User: The target is 6,7-dimethyl-8-ribityllumazine synthase from Leptospirillum.

Target sequence: MKIEEIVPGAPPASGFRFMVAVARYNSLVTDRLLEGALGSFRSAGDEISEVSVVRVPGALELPFVVRKAVDAGSCDGVLALGCVIRGETGHYEAVVSGVTAGLGQINAAGLVPVVFGILTTETLLQALDRVGGKSGHKGVEGAETLLSMARLSRSLAGGGRP

Starting binder: MILEVSKEDFEFLKRRFESQVDNPDNSDGIDSVELRDSDDGEYRDFRLYDKDGELVFIFKLRR

Folding the sequences together gives this model.
């Protein structure tokens, strides 16, 4: 029996092109998610040649723009950023379920990685703790996950070993 | 947590948490709030305290 671990591959010579789709609702949180994600991408340097940012009104609009970009073949991966706080919408469960299912279906289609960088929390302060507070930074983590998955996607798309 | 914020966000946070201390069951667990100048005078601080009296957040607006 052979066991082989497939690891993230080299970036393309031209560099990755990523899209960040970010919801404007709860901008105190989502602007910080975006700031952290962009900082992480800048730290990756030459591996990433382009980051496009698109803003949408709310989290439920994220699957639409993500699907458009994936279907157009305009990027090597997408980071979706948003913040949904219970009690600030009368339909919290519907919003969370809708955006999760929508992004999940696009990611599962397997064209490019789609990373779920959406905070779903009970309170605003919980969300703030996850954008550089004591619970880490979800935007940074999302950007790192996207880069890792984009590199892994290249390993898988290469059709195997020489 | 300490976070410097814009004037717009500072006013939003004041409205949100000042109203929530009257109904703590619908809040981030904040029992009281305090608005004061920082010791160096460079900031207006909006301080949030939980029900145990612990300071859990400071939102800072540069003066």
């Amino acid at each position: 029996m052979k066991i082989e671990e497939i690891v993230p591959g080299a970036p393309p010579a031209s560099g990755f092109r990523f899209m960040v789709a970010v919801a404007r609702y709860n901008s105190l949180v989502t602007d910080r998610l975006l700031e952290g994600a962009l900082g992480s991408f800048r730290s990756a340097g030459d591996e990433i040649s382009e980051v496009s940012v698109v803003r949408v009104p709310g989290a439920l609009e994220l699957p639409f723009v993500v699907r458009k970009a994936v279907d157009a073949g305009s990027c090597d991966g997408v980071l979706a950023l948003g913040c949904v706080i219970r009690g600030e919408t009368g339909h919290y469960e519907a919003v969370v379920s809708g955006v999760t299912a929508g992004l999940g279906q696009i990611n599962a289609a397997g064209l490019v990685p789609v990373v779920f960088g959406i905070l779903t929390t009970e309170t605003l302060l919980q969300a703030l703790d996850r954008v550089g507070g004591k619970s880490g930074h979800k935007g940074v983590e999302g950007a790192e996950t996207l880069l890792s998955m984009a590199r892994l996607s290249r390993s898988l798309a290469g059709g195997g070993r020489p | 947590m300490i976070l410097e914020v814009s004037k717009e966000d500072f006013e939003f946070l004041k409205r949100r948490f000042e109203s929530q201390v009257d109904n703590p069951d619908n809040s981030d667990g904040i029992d009281s709030v305090e608005l004061r100048d920082s010791d160096d005078g460079e900031y207006r601080d909006f301080r949030l305290y939980d029900k145990d009296g612990e300071l859990v957040f400071i939102f800072k607006l540069r003066r």

Advisor: All structures and outcomes here are computed rather than measured, so real binding may differ.

User: How would binding shift if the binder took on D9E?

Advisor: It would probably strengthen. Asp9, in the binder's first helix, rests against target Leu28. Glu9 keeps that contact and adds a salt bridge to target Arg32, plausibly thanks to its extra methylene. That seems to outweigh the nearby negative charge of target Asp31. D9E enters the working design.

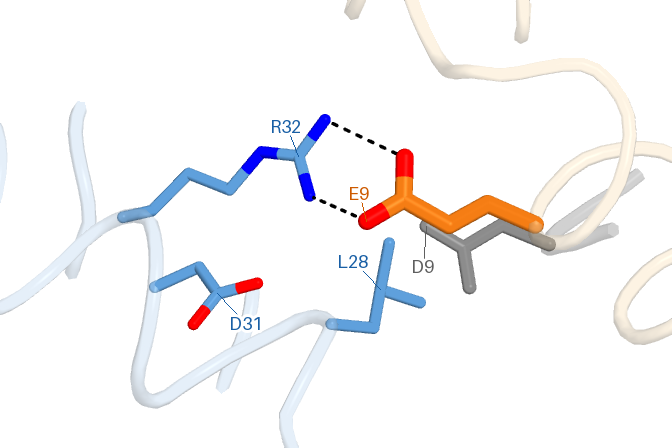
D9E is shown with the old side chain in gray, the new one in orange, and target Leu28, Asp31 and Arg32 in blue. Each close-up shows one of several predicted models, with close polar atoms joined by dashes; a bond that most other predictions lack is treated as absent in the text.

User: Rank F57W against the working design: which binds more strongly?

Advisor: Neither; they are predicted to be equivalent. On the binder's fourth strand, Trp57 meets target Leu125, Leu128 and Asp129 just as Phe57 does, while binder Met1 loses contact with target Leu128. The larger ring finds no new partner, and Phe57 stays.

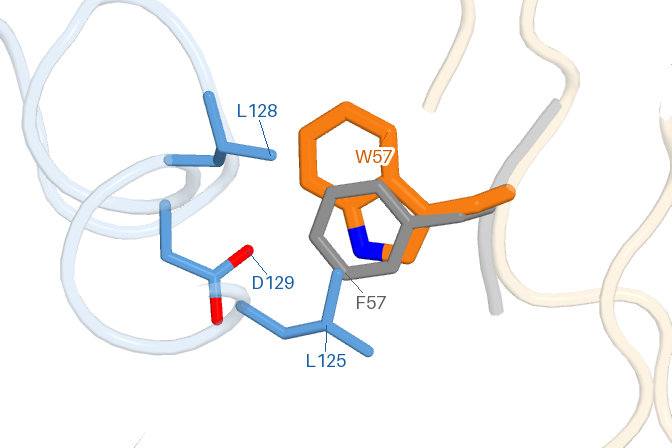
F57W is shown with target Leu125, Leu128 and Asp129.

User: Describe the binding consequence of S27N/F59Q.

Advisor: Decline, predicted to be large. The binder's loop residue Ser27 only grazes target Thr123, while Phe59, on the fourth strand, lies against target Leu128. The variant cannot be placed reliably on the target. Swapping a hydrophobic ring for a polar amide is a plausible cause, but this step does not separate the edits. Neither is kept.

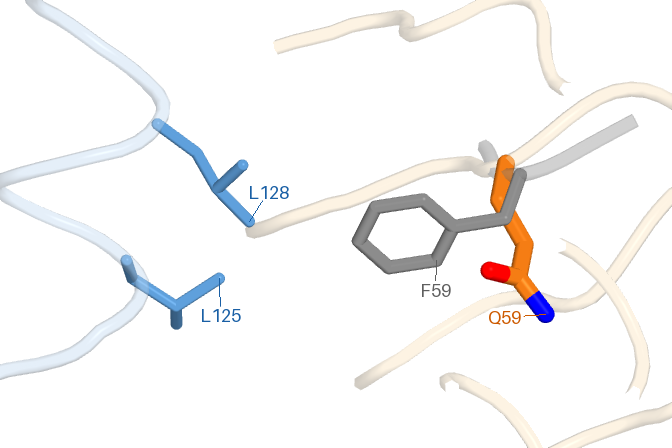
F59Q is shown with target Leu125 and Leu128.

User: Assess whether L3A damages binding.

Advisor: It does; predicted binding suffers. Leu3, on the binder's first strand, leans on target Arg32, whereas Ala3 makes no lasting contact. Arginine's hydrocarbon stem offers a packing surface that a methyl group is probably too short to reach. Leu3 stays.

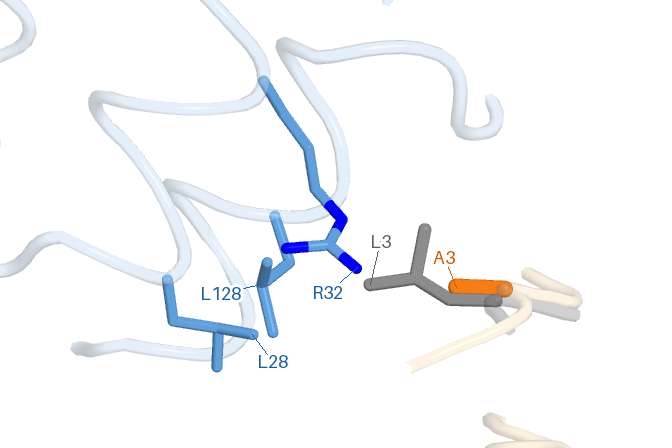
L3A is shown with target Leu28, Arg32 and Leu128.

User: Does F12K/L48Q make the binder less effective?

Advisor: Yes, it is expected to bind less well. Phe12 in the binder's first helix brushes target Leu28 and Leu124, and Leu48 on the third strand sits against target Leu125. Neither replacement holds a contact. New contacts elsewhere, including binder Phe59 with target Leu125, do not make up the loss. Polar side chains probably suit these leucines poorly, though either edit could be responsible. Both are dropped.

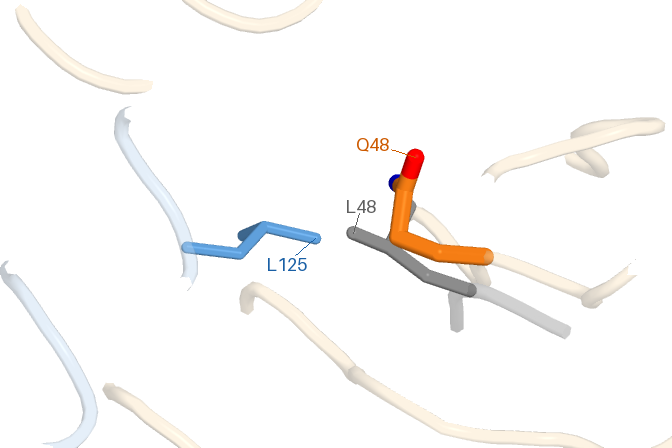
L48Q is shown with target Leu125.

User: How would binding shift with F57H?

Advisor: It would likely weaken. Binder Phe57 spans target Leu125, Leu128 and Asp129, but His57 reaches only Leu125. Since tryptophan is tolerated here, the position seems to need a larger, more hydrophobic ring than histidine's. Phe57 remains.

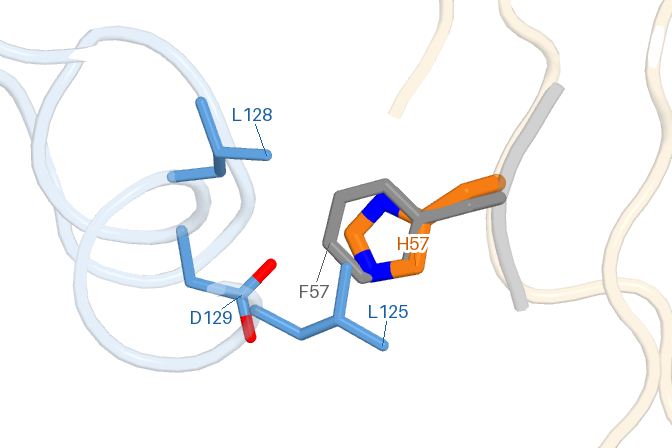
F57H is shown with target Leu125, Leu128 and Asp129.

User: Which binds more strongly, S27K/D28E or the working design?

Advisor: The variant appears stronger in the prediction. In the working design's loop, Asp28 touches target Leu125. Glu28 lies along target Thr123, Leu124 and Leu125, hydrogen bonding to the threonine and to the backbone of both leucines. Binder Lys27 skims target Arg86, Glu122 and Thr123, where Ser27 skims only Thr123. The longer acid may reach its hydrogen bond partners more easily, but neither edit is tested alone. Both are carried forward.

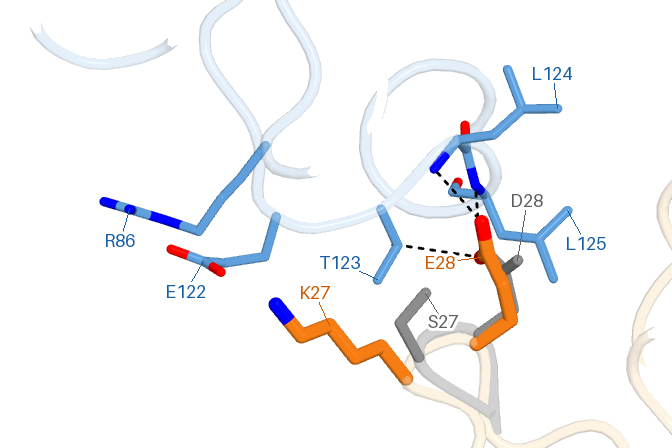
S27K/D28E is shown with target Arg86, Glu122, Thr123, Leu124 and Leu125.

User: What does L13F/K27Y do to binding?

Advisor: Decline, and a steep one as modelled. Leu13, in the binder's first helix, contacts target Leu28, and Phe13 also reaches target Leu124 and Leu128. Binder Tyr27 trades the lysine's glancing contacts for packing against target Gly87 and Thr123. The interface looks fuller, so the contacts do not explain the result. Neither edit is kept.

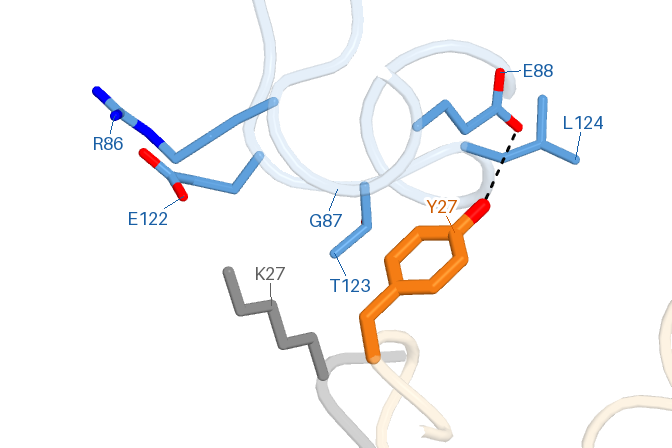
K27Y is shown with target residues including Arg86, Gly87, Glu122 and Thr123.

User: Does E9R damage binding?

Advisor: It does; predicted binding suffers badly. Binder Arg9 still touches target Leu28, forms a salt bridge with target Asp31 and hydrogen bonds to the backbone of target Ser27. However, the salt bridge to target Arg32 disappears, as does binder Glu4's backbone hydrogen bond to that residue. Engaging Arg32 seems to matter more than pairing with Asp31. Glu9 stays.

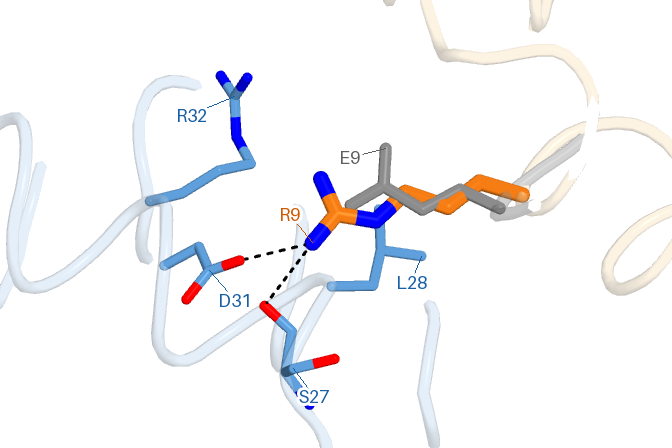
E9R is shown with target Ser27, Leu28, Asp31 and Arg32.

User: Is the binder less effective with E9L?

Advisor: Yes, it is predicted to be far less effective. No dependable bound arrangement emerges. Leucine might suit target Leu28, but it cannot replace Glu9's salt bridge to target Arg32, which may account for the loss. The edit is discarded.

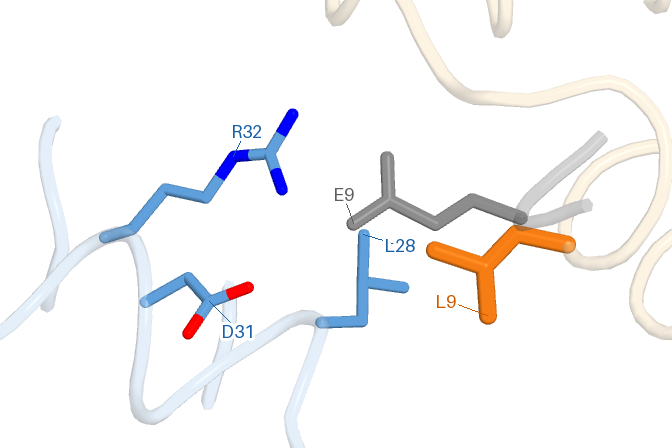
E9L is shown with target Leu28, Asp31 and Arg32.

User: How would binding shift if the binder took on E9P?

Advisor: It would likely weaken sharply. Binder Pro9 has no salt bridge to target Arg32 and hardly reaches target Leu28. Proline also lacks a backbone amide hydrogen and may disturb the first helix. The working design keeps Glu9.

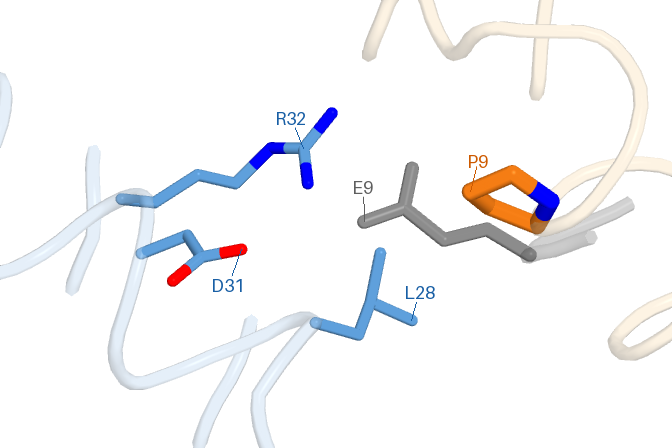
E9P is shown with target Leu28, Asp31 and Arg32.

User: Rank L3A against the working design, now that it carries S27K/D28E.

Advisor: The working design is predicted to bind much more strongly. Ala3 again gives up Leu3's contact with target Arg32 and finds no stable substitute. The altered binder loop apparently cannot compensate, so Leu3 is retained.

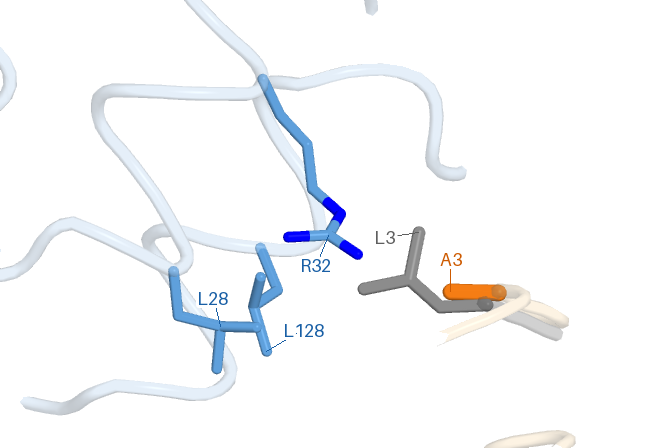
L3A is shown with target Leu28, Arg32 and Leu128.

User: Give a verdict on the effect of L13F alone.

Advisor: Decline, computed to be large. Binder Phe13 keeps the contact with target Leu28 and adds target Leu124 and Leu128, while binder Phe12 settles against that same Leu28. These gains do not explain the loss, though the bulkier ring may strain the helix's fit. L13F could thus account for the L13F/K27Y result, leaving the effect of K27Y unknown. Leu13 stays.

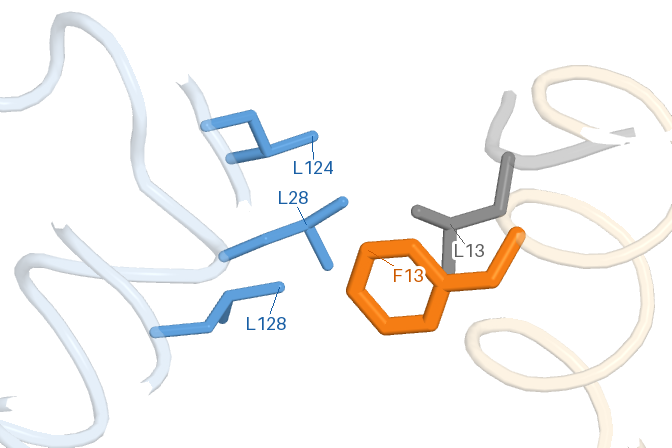
L13F is shown with target Leu28, Leu124 and Leu128.

User: Assess whether E9Y/E28H harms binding.

Advisor: It does; binding is expected to suffer greatly. The variant's position on the target is uncertain. This step removes both binder Glu9, which pairs with target Arg32, and binder Glu28, which hydrogen bonds to target Thr123 and the adjoining backbone. Losing either carboxylate could matter, and both are retained.

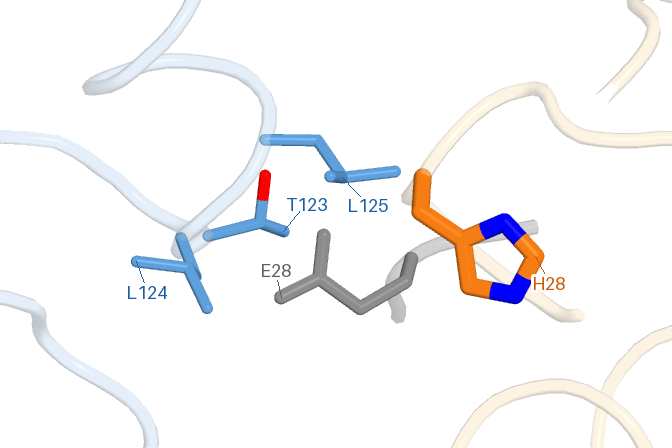
E28H is shown with target Thr123, Leu124 and Leu125.

User: Does M1L/L13I render the binder less effective?

Advisor: Yes, less effective according to the prediction. On the binder's first strand, Leu1 touches target Leu128 and Gly133 as Met1 does, and Ile13 touches target Leu28 as Leu13 does. The unchanged partners offer no explanation. Isoleucine's branch near the backbone may suit the helix less well, but its effect is not isolated. Both edits are dropped.

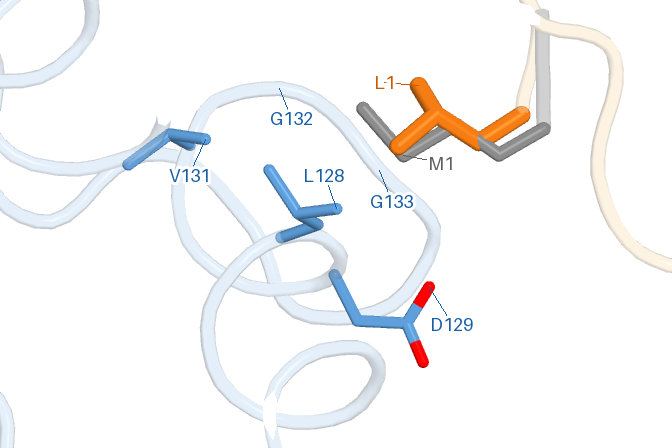
M1L is shown with target Leu128, Asp129, Val131, Gly132 and Gly133.

User: How would L13Y/E28K shift binding?

Advisor: It would likely weaken a great deal, and no trustworthy complex is predicted. Tyr13 puts a bulky ring where binder Leu13 meets target Leu28. Lys28 cannot accept hydrogen bonds from the target backbone at Leu124 and Leu125 as a glutamate side chain can. Either edit may contribute, and neither is kept.

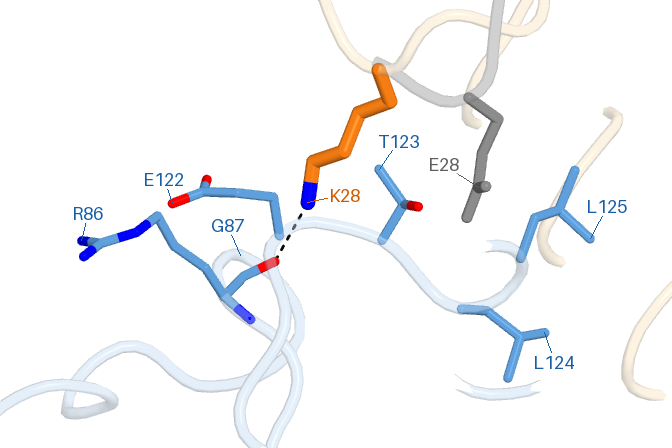
E28K is shown with target residues including Thr123, Leu124 and Leu125.

User: Rank M1R/R16Y against the working design.

Advisor: The variant is predicted to bind more strongly. Binder Met1 rests on target Leu128 and Gly133, whereas Arg1 hydrogen bonds to the backbone of target Leu128 and Val131 and lies across Gly132 and Gly133. Arginine plausibly suits the carbonyls exposed where this target helix ends.

In the binder's first helix, Tyr16 keeps Arg16's contact with target Leu124 but gives up its salt bridge to target Glu88. Binder Glu28 also loses its hydrogen bond to target Thr123. The pair comes out ahead despite these losses, though neither edit can be credited alone. Both join the working design.

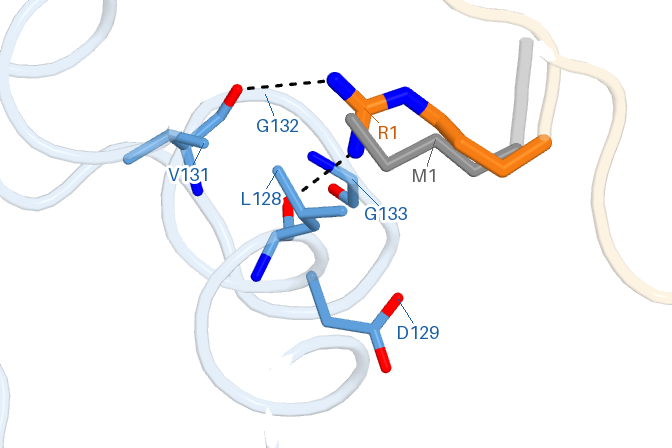
M1R is shown with target Leu128, Asp129, Val131, Gly132 and Gly133.

User: What effect does F57W have on this working design?

Advisor: None; predicted binding is about the same. Binder Phe57 and Trp57 both cover target Leu125 and Leu128, so the extra ring area again seems to add little. Phe57 stays.

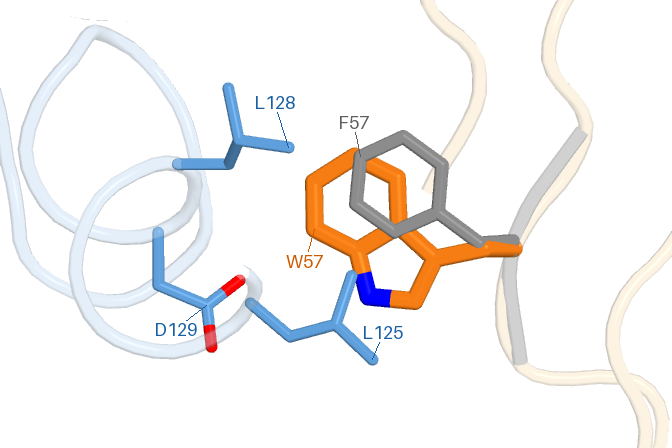
F57W is shown with target Leu125, Leu128 and Asp129.

User: Which design is best overall?

Advisor: The one carrying M1R/D9E/R16Y/S27K/D28E. It is predicted to bind far better than the starting binder, with a confidently modelled interface.

Final binder: RILEVSKEEFEFLKRYFESQVDNPDNKEGIDSVELRDSDDGEYRDFRLYDKDGELVFIFKLRR

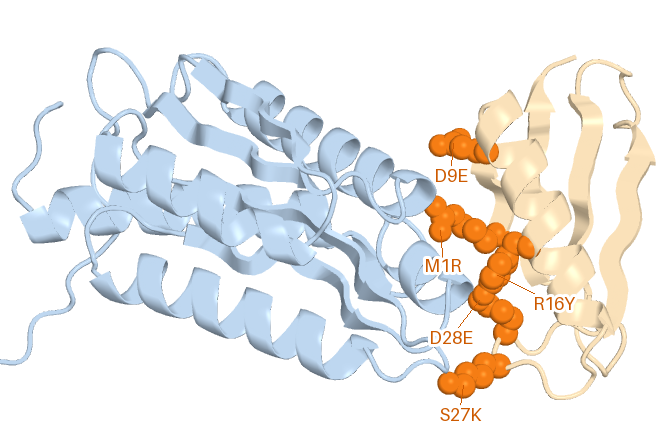
The final complex is shown with the target in pale blue, the binder in pale orange, and side chains that differ from the start as orange spheres.

User: What does this target want from a binder?

Advisor: The predictions favor hydrophobic cover for its leucines. Binder Leu13 meets target Leu28, binder Tyr16 and Phe17 meet target Leu124, binder Phe17, Ile30, Leu48 and Phe57 surround target Leu125, and binder Phe57 and Phe59 cover target Leu128. Position 57 accepts phenylalanine or tryptophan, while position 13 does best with leucine among the residues tried.

Around that patch, they favor long side chains with specific partners. Target Arg32 takes a salt bridge from binder Glu9, packing from Leu3 and a backbone hydrogen bond from Glu4. Binder Glu28 bonds to the target backbone at Leu124 and Leu125, binder Arg1 does so at Leu128 and Val131, and binder Lys27 pairs with target Glu122 in the final complex, although these three are supported only by paired edits.

The predictions disfavor shortening Leu3 to alanine, enlarging Leu13 to phenylalanine, placing histidine at 57, or replacing Glu9 with arginine, leucine or proline. Paired edits also caution against glutamine at 48 or 59 and histidine or lysine at 28. More contacts alone do not ensure better predicted binding.